Scientist: The target is a bacterial phosphohistidine phosphatase: MRYLIVVRHATAEDPEPGRTDVERALTKKGRRQCARLRAWAEDPGALGRFGPVTAVVSAAARTRETFERGFAGTSLVAESFESPALYNGRRPVGVEDVVVELVAHDTAARSLLVVGHNPTVREVVDVLGLGVPLSREGWFPKGGAVVLELADGRPIGAGGHRCVGFFDPTAED

The starting minibinder is: DIQDELREIIAKMSKKERKKLLKEVMEEMFEVEEELKHHHHHHHHHHELKELYDFLKAVQYILDQY

A model of the two together, with the target as the first chain:
């Protein structure tokens, strides 16, 4: 059984005029969220049981830092790639584009982890997942992780992937 | 550009105002989405509903950056 872990980057600085969006950094709160993610990634009773993964990380400072602080160097992560195709510029990346990127890095031997942005990561879990515990009015929490089960022979893009984990590092903020 | 105008307006809001607007936008998007799924179209204009949905998605996208 393989898994897809969908992660939203941790809390970042607010957008500001005259500042390059791709360079917005995590806040102190965001870094605390990453510490909680890292504890779960190292715990075989939590996120650690869903590895090893190939990680695909959006090409922004906030997604890169979320991955580096939350997951890099743990036994959960076997390898990682940065993907500019996952970065939400003036328009959000669509679910189909995320699936293309995941398939491009998919191996039969490993699970997958993606670090991205809202609304894209919310749409990914809505379109591909079943039983995801996110309310209609709620968003995918900052630094949150949703774990989808990938059955053998079922394409990632086919959807119907059962949610088997949800980790919200903002629950103790 | 309409997105640039929206960004300027939303940037001037307080954190509380942005949270309230996001909740309202998401509620309205749900209602519009349900109307677009309706099997009987004699009560609604599909083109106008789709334009409204696209506008709400644009507002949501900007708000979600905060």

Every effect on binding we discuss, like every structure, is computed rather than measured.

Does M26→V + K57→D + Y61→S in the binder sacrifice binding strength?

Colleague: Yes, much predicted strength is lost, and no reliable complex emerges. M26 lay against target G138 and W139, K57 paired with target E123, and Y61 nestled against the target's N88–P92 loop and P119. Removing the ring and facing an acid with an acid could both hurt, but their effects aren't separated.

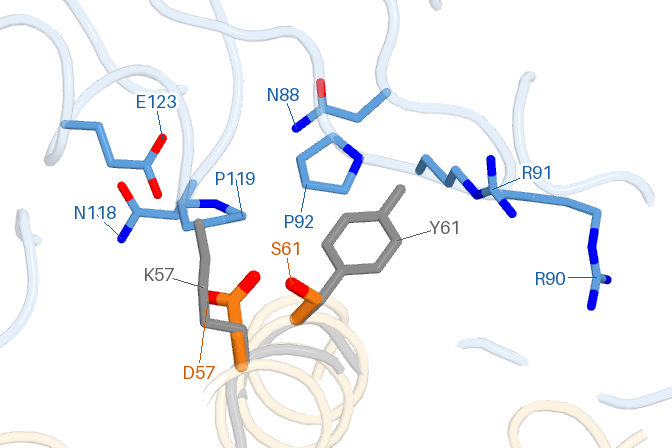
Y61→S and K57→D overlaid on the earlier pose near target N88, P92 and E123, with old side chains gray, new ones orange and target residues blue. Each close-up shows one of several predicted models, with close polar atoms joined by dashes; the discussion ignores those that don't recur across predictions.

Scientist: What's the likely effect of M26→L?

Colleague: Likely no real change in predicted binding, so it isn't kept. This helix 2 position stays hydrophobic, trading target G138 and W139 for E137.

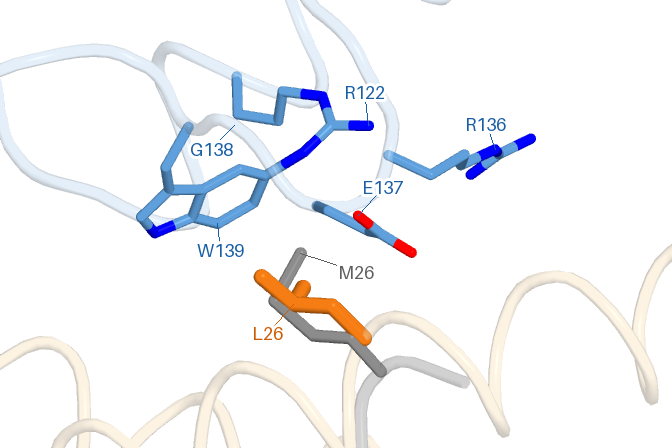
M26→L beside target E137, G138 and W139.

Scientist: Would Y66→F tighten or loosen the grip on the target?

Colleague: Loosen it, the prediction says. The binder's terminal tyrosine rests on target D14 and P15 and makes a backbone hydrogen bond to K142. Phenylalanine lacks only the hydroxyl, yet the binder's placement becomes uncertain.

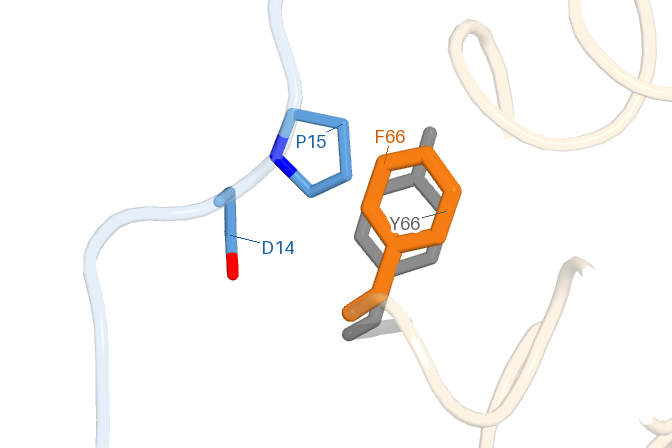
Y66→F beside target D14 and P15.

Scientist: Should L22→I + M26→E + Y61→R bind worse than the incumbent, our best design so far?

Colleague: Yes, it's predicted to be far worse, with no dependable pose. L22 and M26 both touched target W139, which may suit an acid poorly, and R61 would bring positive charge toward target R90 and R91. Any of these mutations could contribute.

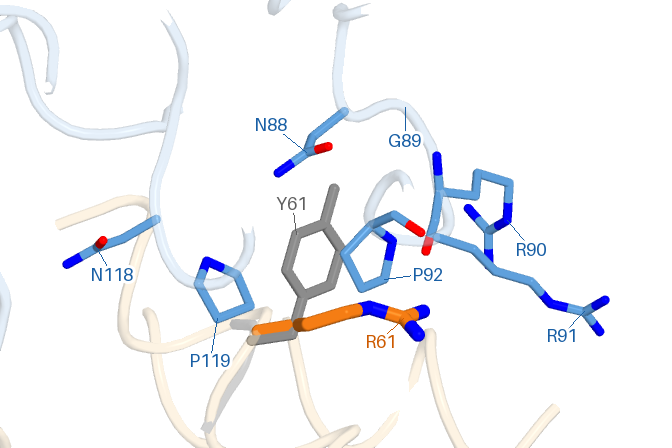
Y61→R overlaid on the earlier pose near target N88, R90 and R91.

Scientist: Would D1→E + Y61→R + D64→P bind any differently from the incumbent?

Colleague: Yes, far more weakly in the prediction, and without a clear docking position. D1 formed a salt bridge with target R90, while D64 touched target N118 and made a backbone hydrogen bond to R8. Proline may distort helix 3, but the Y61 ring is gone too.

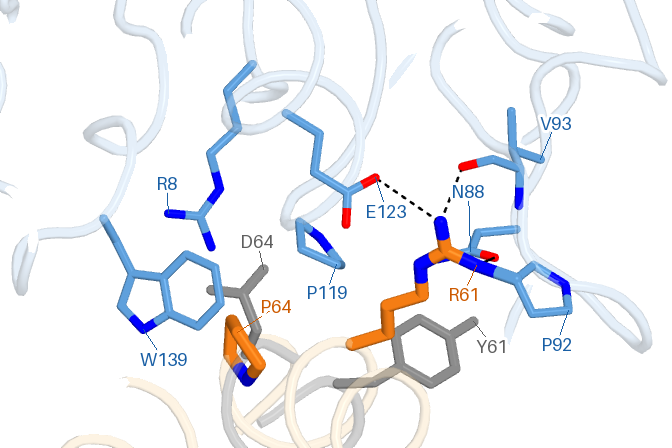
Y61→R and D64→P with target R8, N88 and P119.

Scientist: What is the net effect of Q65→M on binding?

Colleague: No net effect is predicted. Glutamine only grazed target P15 and R24. Methionine settles against P15, and binder helix 1 picks up target P17 and R90, but these added contacts bring no evident benefit.

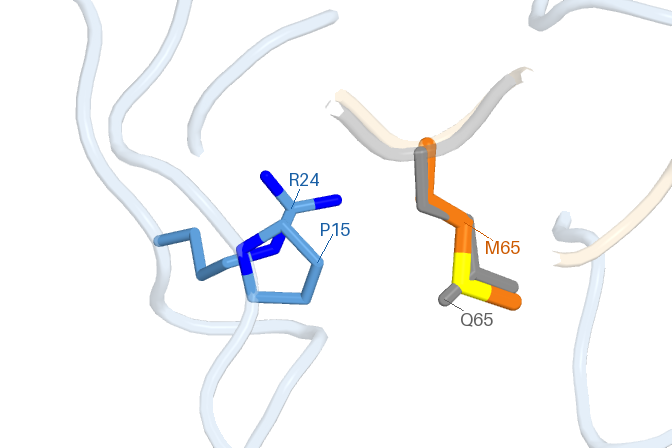
Q65→M beside target P15 and R24.

Scientist: Does F30→L sacrifice binding strength?

Colleague: No, predicted strength is preserved. Either side chain reaches from helix 2 to target R136, so the aromatic ring seems dispensable. The starting design remains the incumbent.

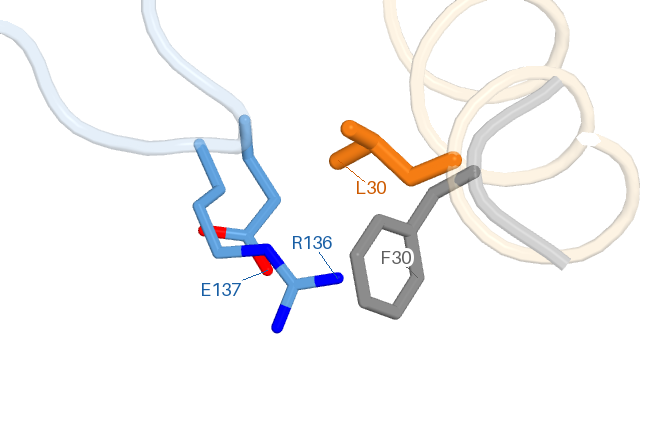
F30→L beside target R136 and E137.

Scientist: What's the likely effect of M26→L + Y53→H + Y61→H?

Colleague: Likely a loss in computed binding. L26 retains target W139 but not G138, and position 53 has no stable contact either way. At 61, hydrogen bonds to the target backbone shift from N88 and G89 to G89 and R90, and packing against R90 and R91 disappears. M26→L alone was neutral, which points to either histidine or the combination.

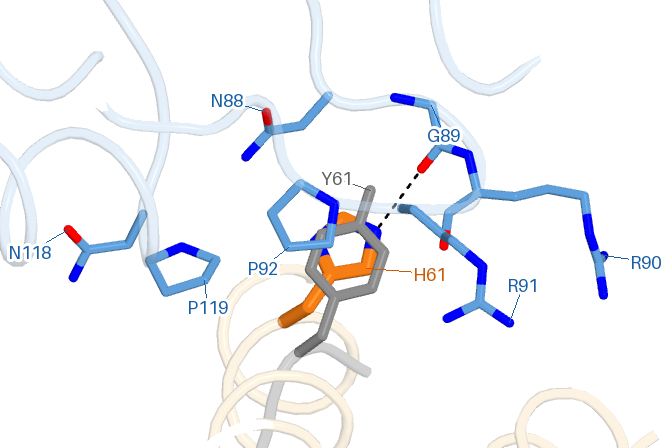
Y61→H beside the target's N88–P92 loop and P119.

Scientist: Would R7→Q + M26→L + Q60→I tighten or loosen the grip?

Colleague: Loosen it greatly, by prediction, leaving no trustworthy pose. R7 sat near the like charge of target R90, Q60 only brushed target P119, and M26→L was tolerated alone. Those contacts don't explain the loss.

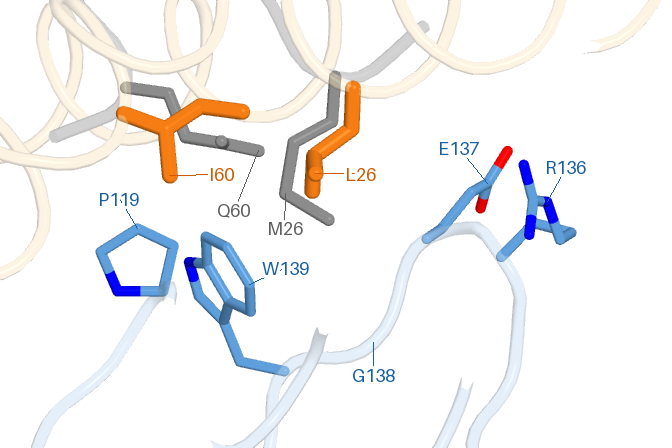
M26→L and Q60→I with target P119, G138 and W139.

Scientist: In deciding what to keep, should we expect the Q60→E mutant to bind worse than the incumbent?

Colleague: No, it's expected to bind better, and becomes the incumbent. On helix 3, E60 still only skims target P119. Elsewhere, binder Q65 gains target P15, while binder D4 and Y61 lose contact with target R90. An acid may suit this arginine-rich site, but the contacts offer no clear explanation.

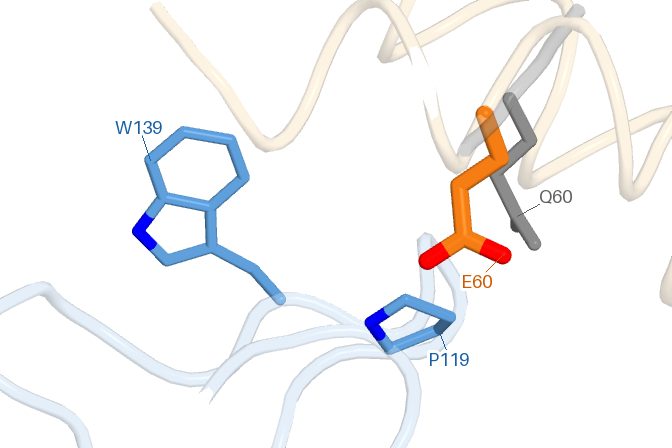
Q60→E with target P119 and W139.

Scientist: Would Y66→P make the binder bind any differently?

Colleague: Yes, modelled binding is far weaker, with no settled complex. Proline removes the ring that lay on target D14 and P15, and may constrain the backbone that bonded to target K142.

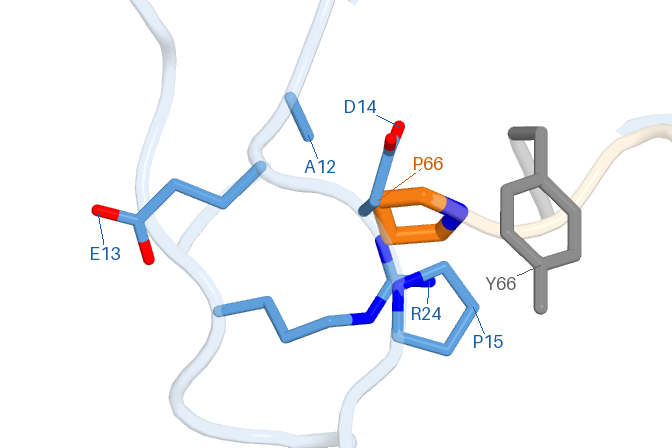
Y66→P overlaid on the earlier pose near target D14, P15 and R24.

Scientist: What is the net effect of Y61→H alone?

Colleague: A net gain in predicted binding, so it joins E60 in the incumbent. Histidine keeps the packing against target N88, R91, P92 and P119, and hydrogen-bonds to the backbone of G89 and R90. Binder D4 regains its salt bridge to target R90 and binder R7 bonds to that residue's backbone, though binder R18 loses target D14. A smaller polar ring may fit this loop better. The earlier loss with H61 presumably reflects its companion mutations or the absence of E60.

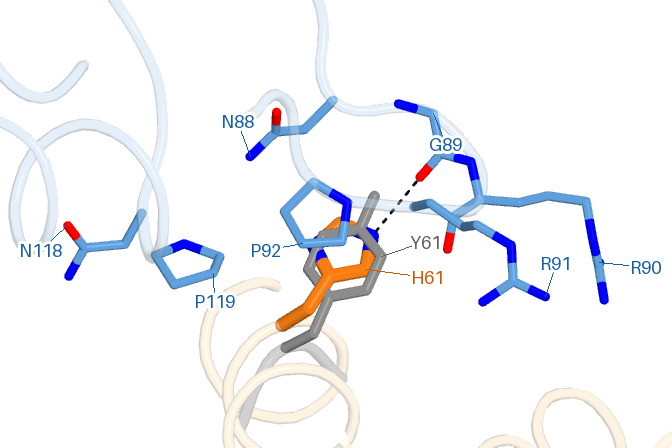
Y61→H among target N88, G89, R90, P92 and P119.

Scientist: Does Y66→F sacrifice strength in this incumbent?

Colleague: Yes, a great deal of predicted strength. F66 holds target P15 but loses D14 and K142. Binder D64 also loses its backbone hydrogen bond to target R8, and binder Q65 leaves target P15, suggesting that the whole C-terminal end is disturbed.

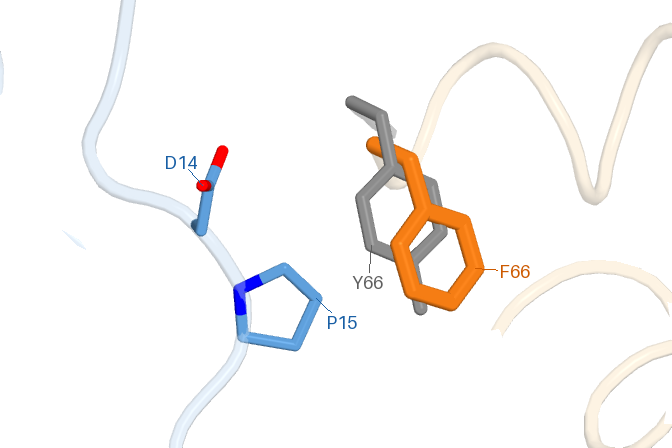
Y66→F near target D14 and P15.

Scientist: What's the likely effect of E33→K + D64→S + Q65→L?

Colleague: Likely a gain in computed binding, and all three are carried forward. On helix 2, E33 faced the like charge of target D126, whereas lysine forms a salt bridge with it, despite nearby target R122. S64 gives up a salt bridge to target R8 but keeps the backbone hydrogen bond and the N118 contact. L65 stays on target P15, and its hydrogen bond to R24 now involves the backbone. Binder Y53 also gains a hydrogen bond to target R122. The charge reversal is a plausible cause, but no mutant isolates it.

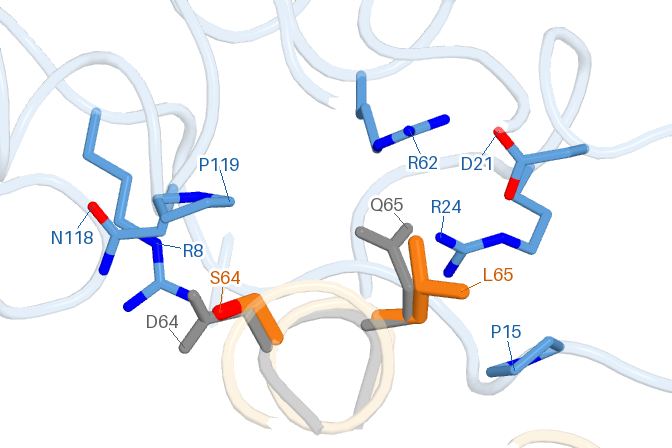
Q65→L and D64→S near target R8, P15, R24 and N118.

Scientist: With those in place, would Y66→F tighten or loosen the grip?

Colleague: Loosen it, according to the model. F66 keeps the tyrosine's contacts with target D14, P15 and K142, so they don't explain the hydroxyl's value. Farther off, binder Y53 loses its bond to target R122.

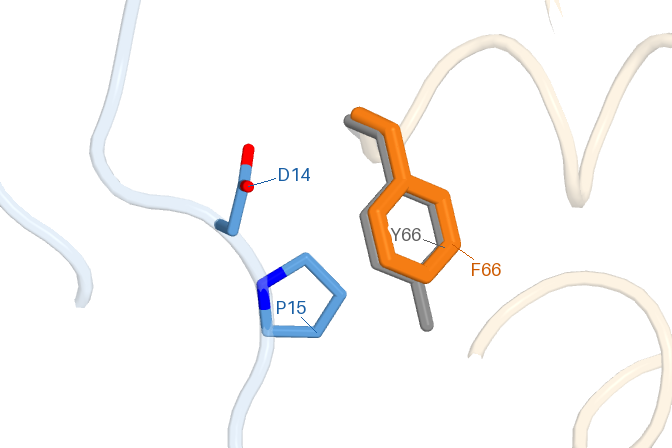
Y66→F with target D14 and P15.

Scientist: Should the Y66→R mutant bind worse than the incumbent?

Colleague: Yes, far worse in the prediction, which can't place it reliably. Arginine could in principle pair with target D14, but a flexible, charged chain seems a poor substitute for tyrosine against target P15.

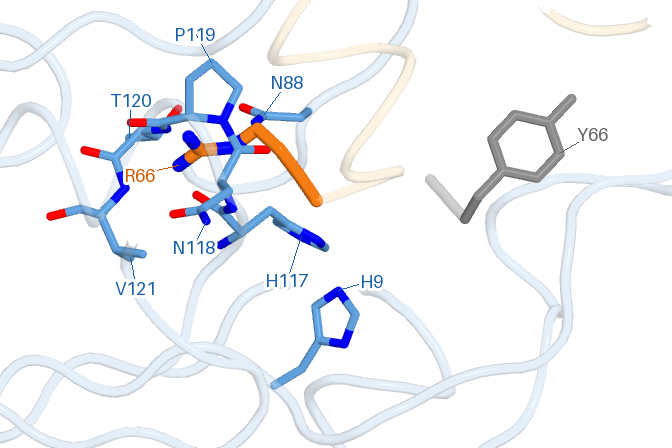
Y66→R overlaid on the earlier pose, with target H9, H117 and N118.

Scientist: Would M26→L + A58→F + Y66→F bind any differently from the incumbent?

Colleague: Yes, it's predicted to bind far more weakly. L26 keeps target W139 but loses R122. A58 had no lasting contact, while the bulky F58 grazes target R90, and binder D4 loses its salt bridge there. F66 retains the tyrosine's contacts. Y66→F alone already hurt, and the other mutations may add to that.

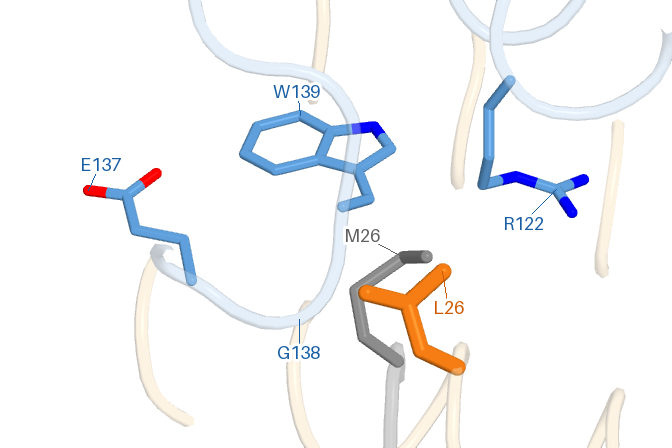
M26→L near target R122, E137 and W139.

Scientist: Which design comes out best overall?

Colleague: The one carrying E33→K + Q60→E + Y61→H + D64→S + Q65→L, predicted to bind far better than the start, with a confidently modelled interface: DIQDELREIIAKMSKKERKKLLKEVMEEMFEVKEELKHHHHHHHHHHELKELYDFLKAVEHILSLY

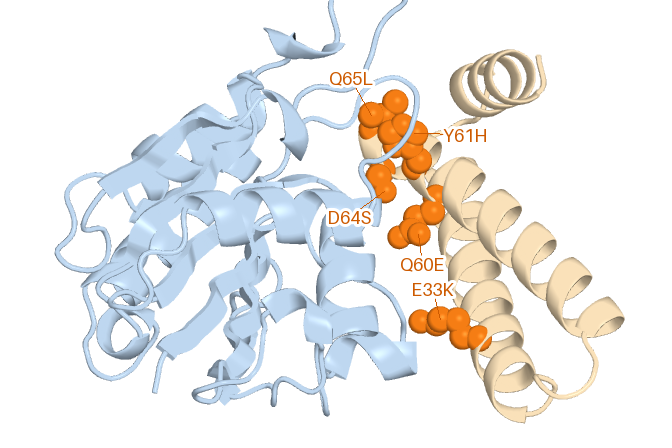
The final complex, with the target pale blue, the binder pale orange and side chains that differ from the start as orange spheres.

Scientist: What does this target want from a binder?

Colleague: The predictions favor an interface built on helix 3 and the C-terminus. Histidine does best at binder position 61, alongside E60, lying against the target's N88–P92 loop and bonding to its backbone. Position 66 wants tyrosine against target D14 and P15. S64 and L65 supply packing and backbone hydrogen bonds to target R8 and R24.

Around these, the final model pairs opposite charges: binder D1 and D4 with target R90, binder K33 with target D126, binder K57 with target E123, and binder E60 with target R122. The binder's hydrophobic L22 and M26 cover target W139, and leucine at 26 or 30 was tolerated singly in the starting design.

The predictions argue against replacing Y66, even with phenylalanine. They also disfavor the mutants with serine or arginine at 61, an acid at 26 or 57, or proline at 64, though those mutations appear only in combinations.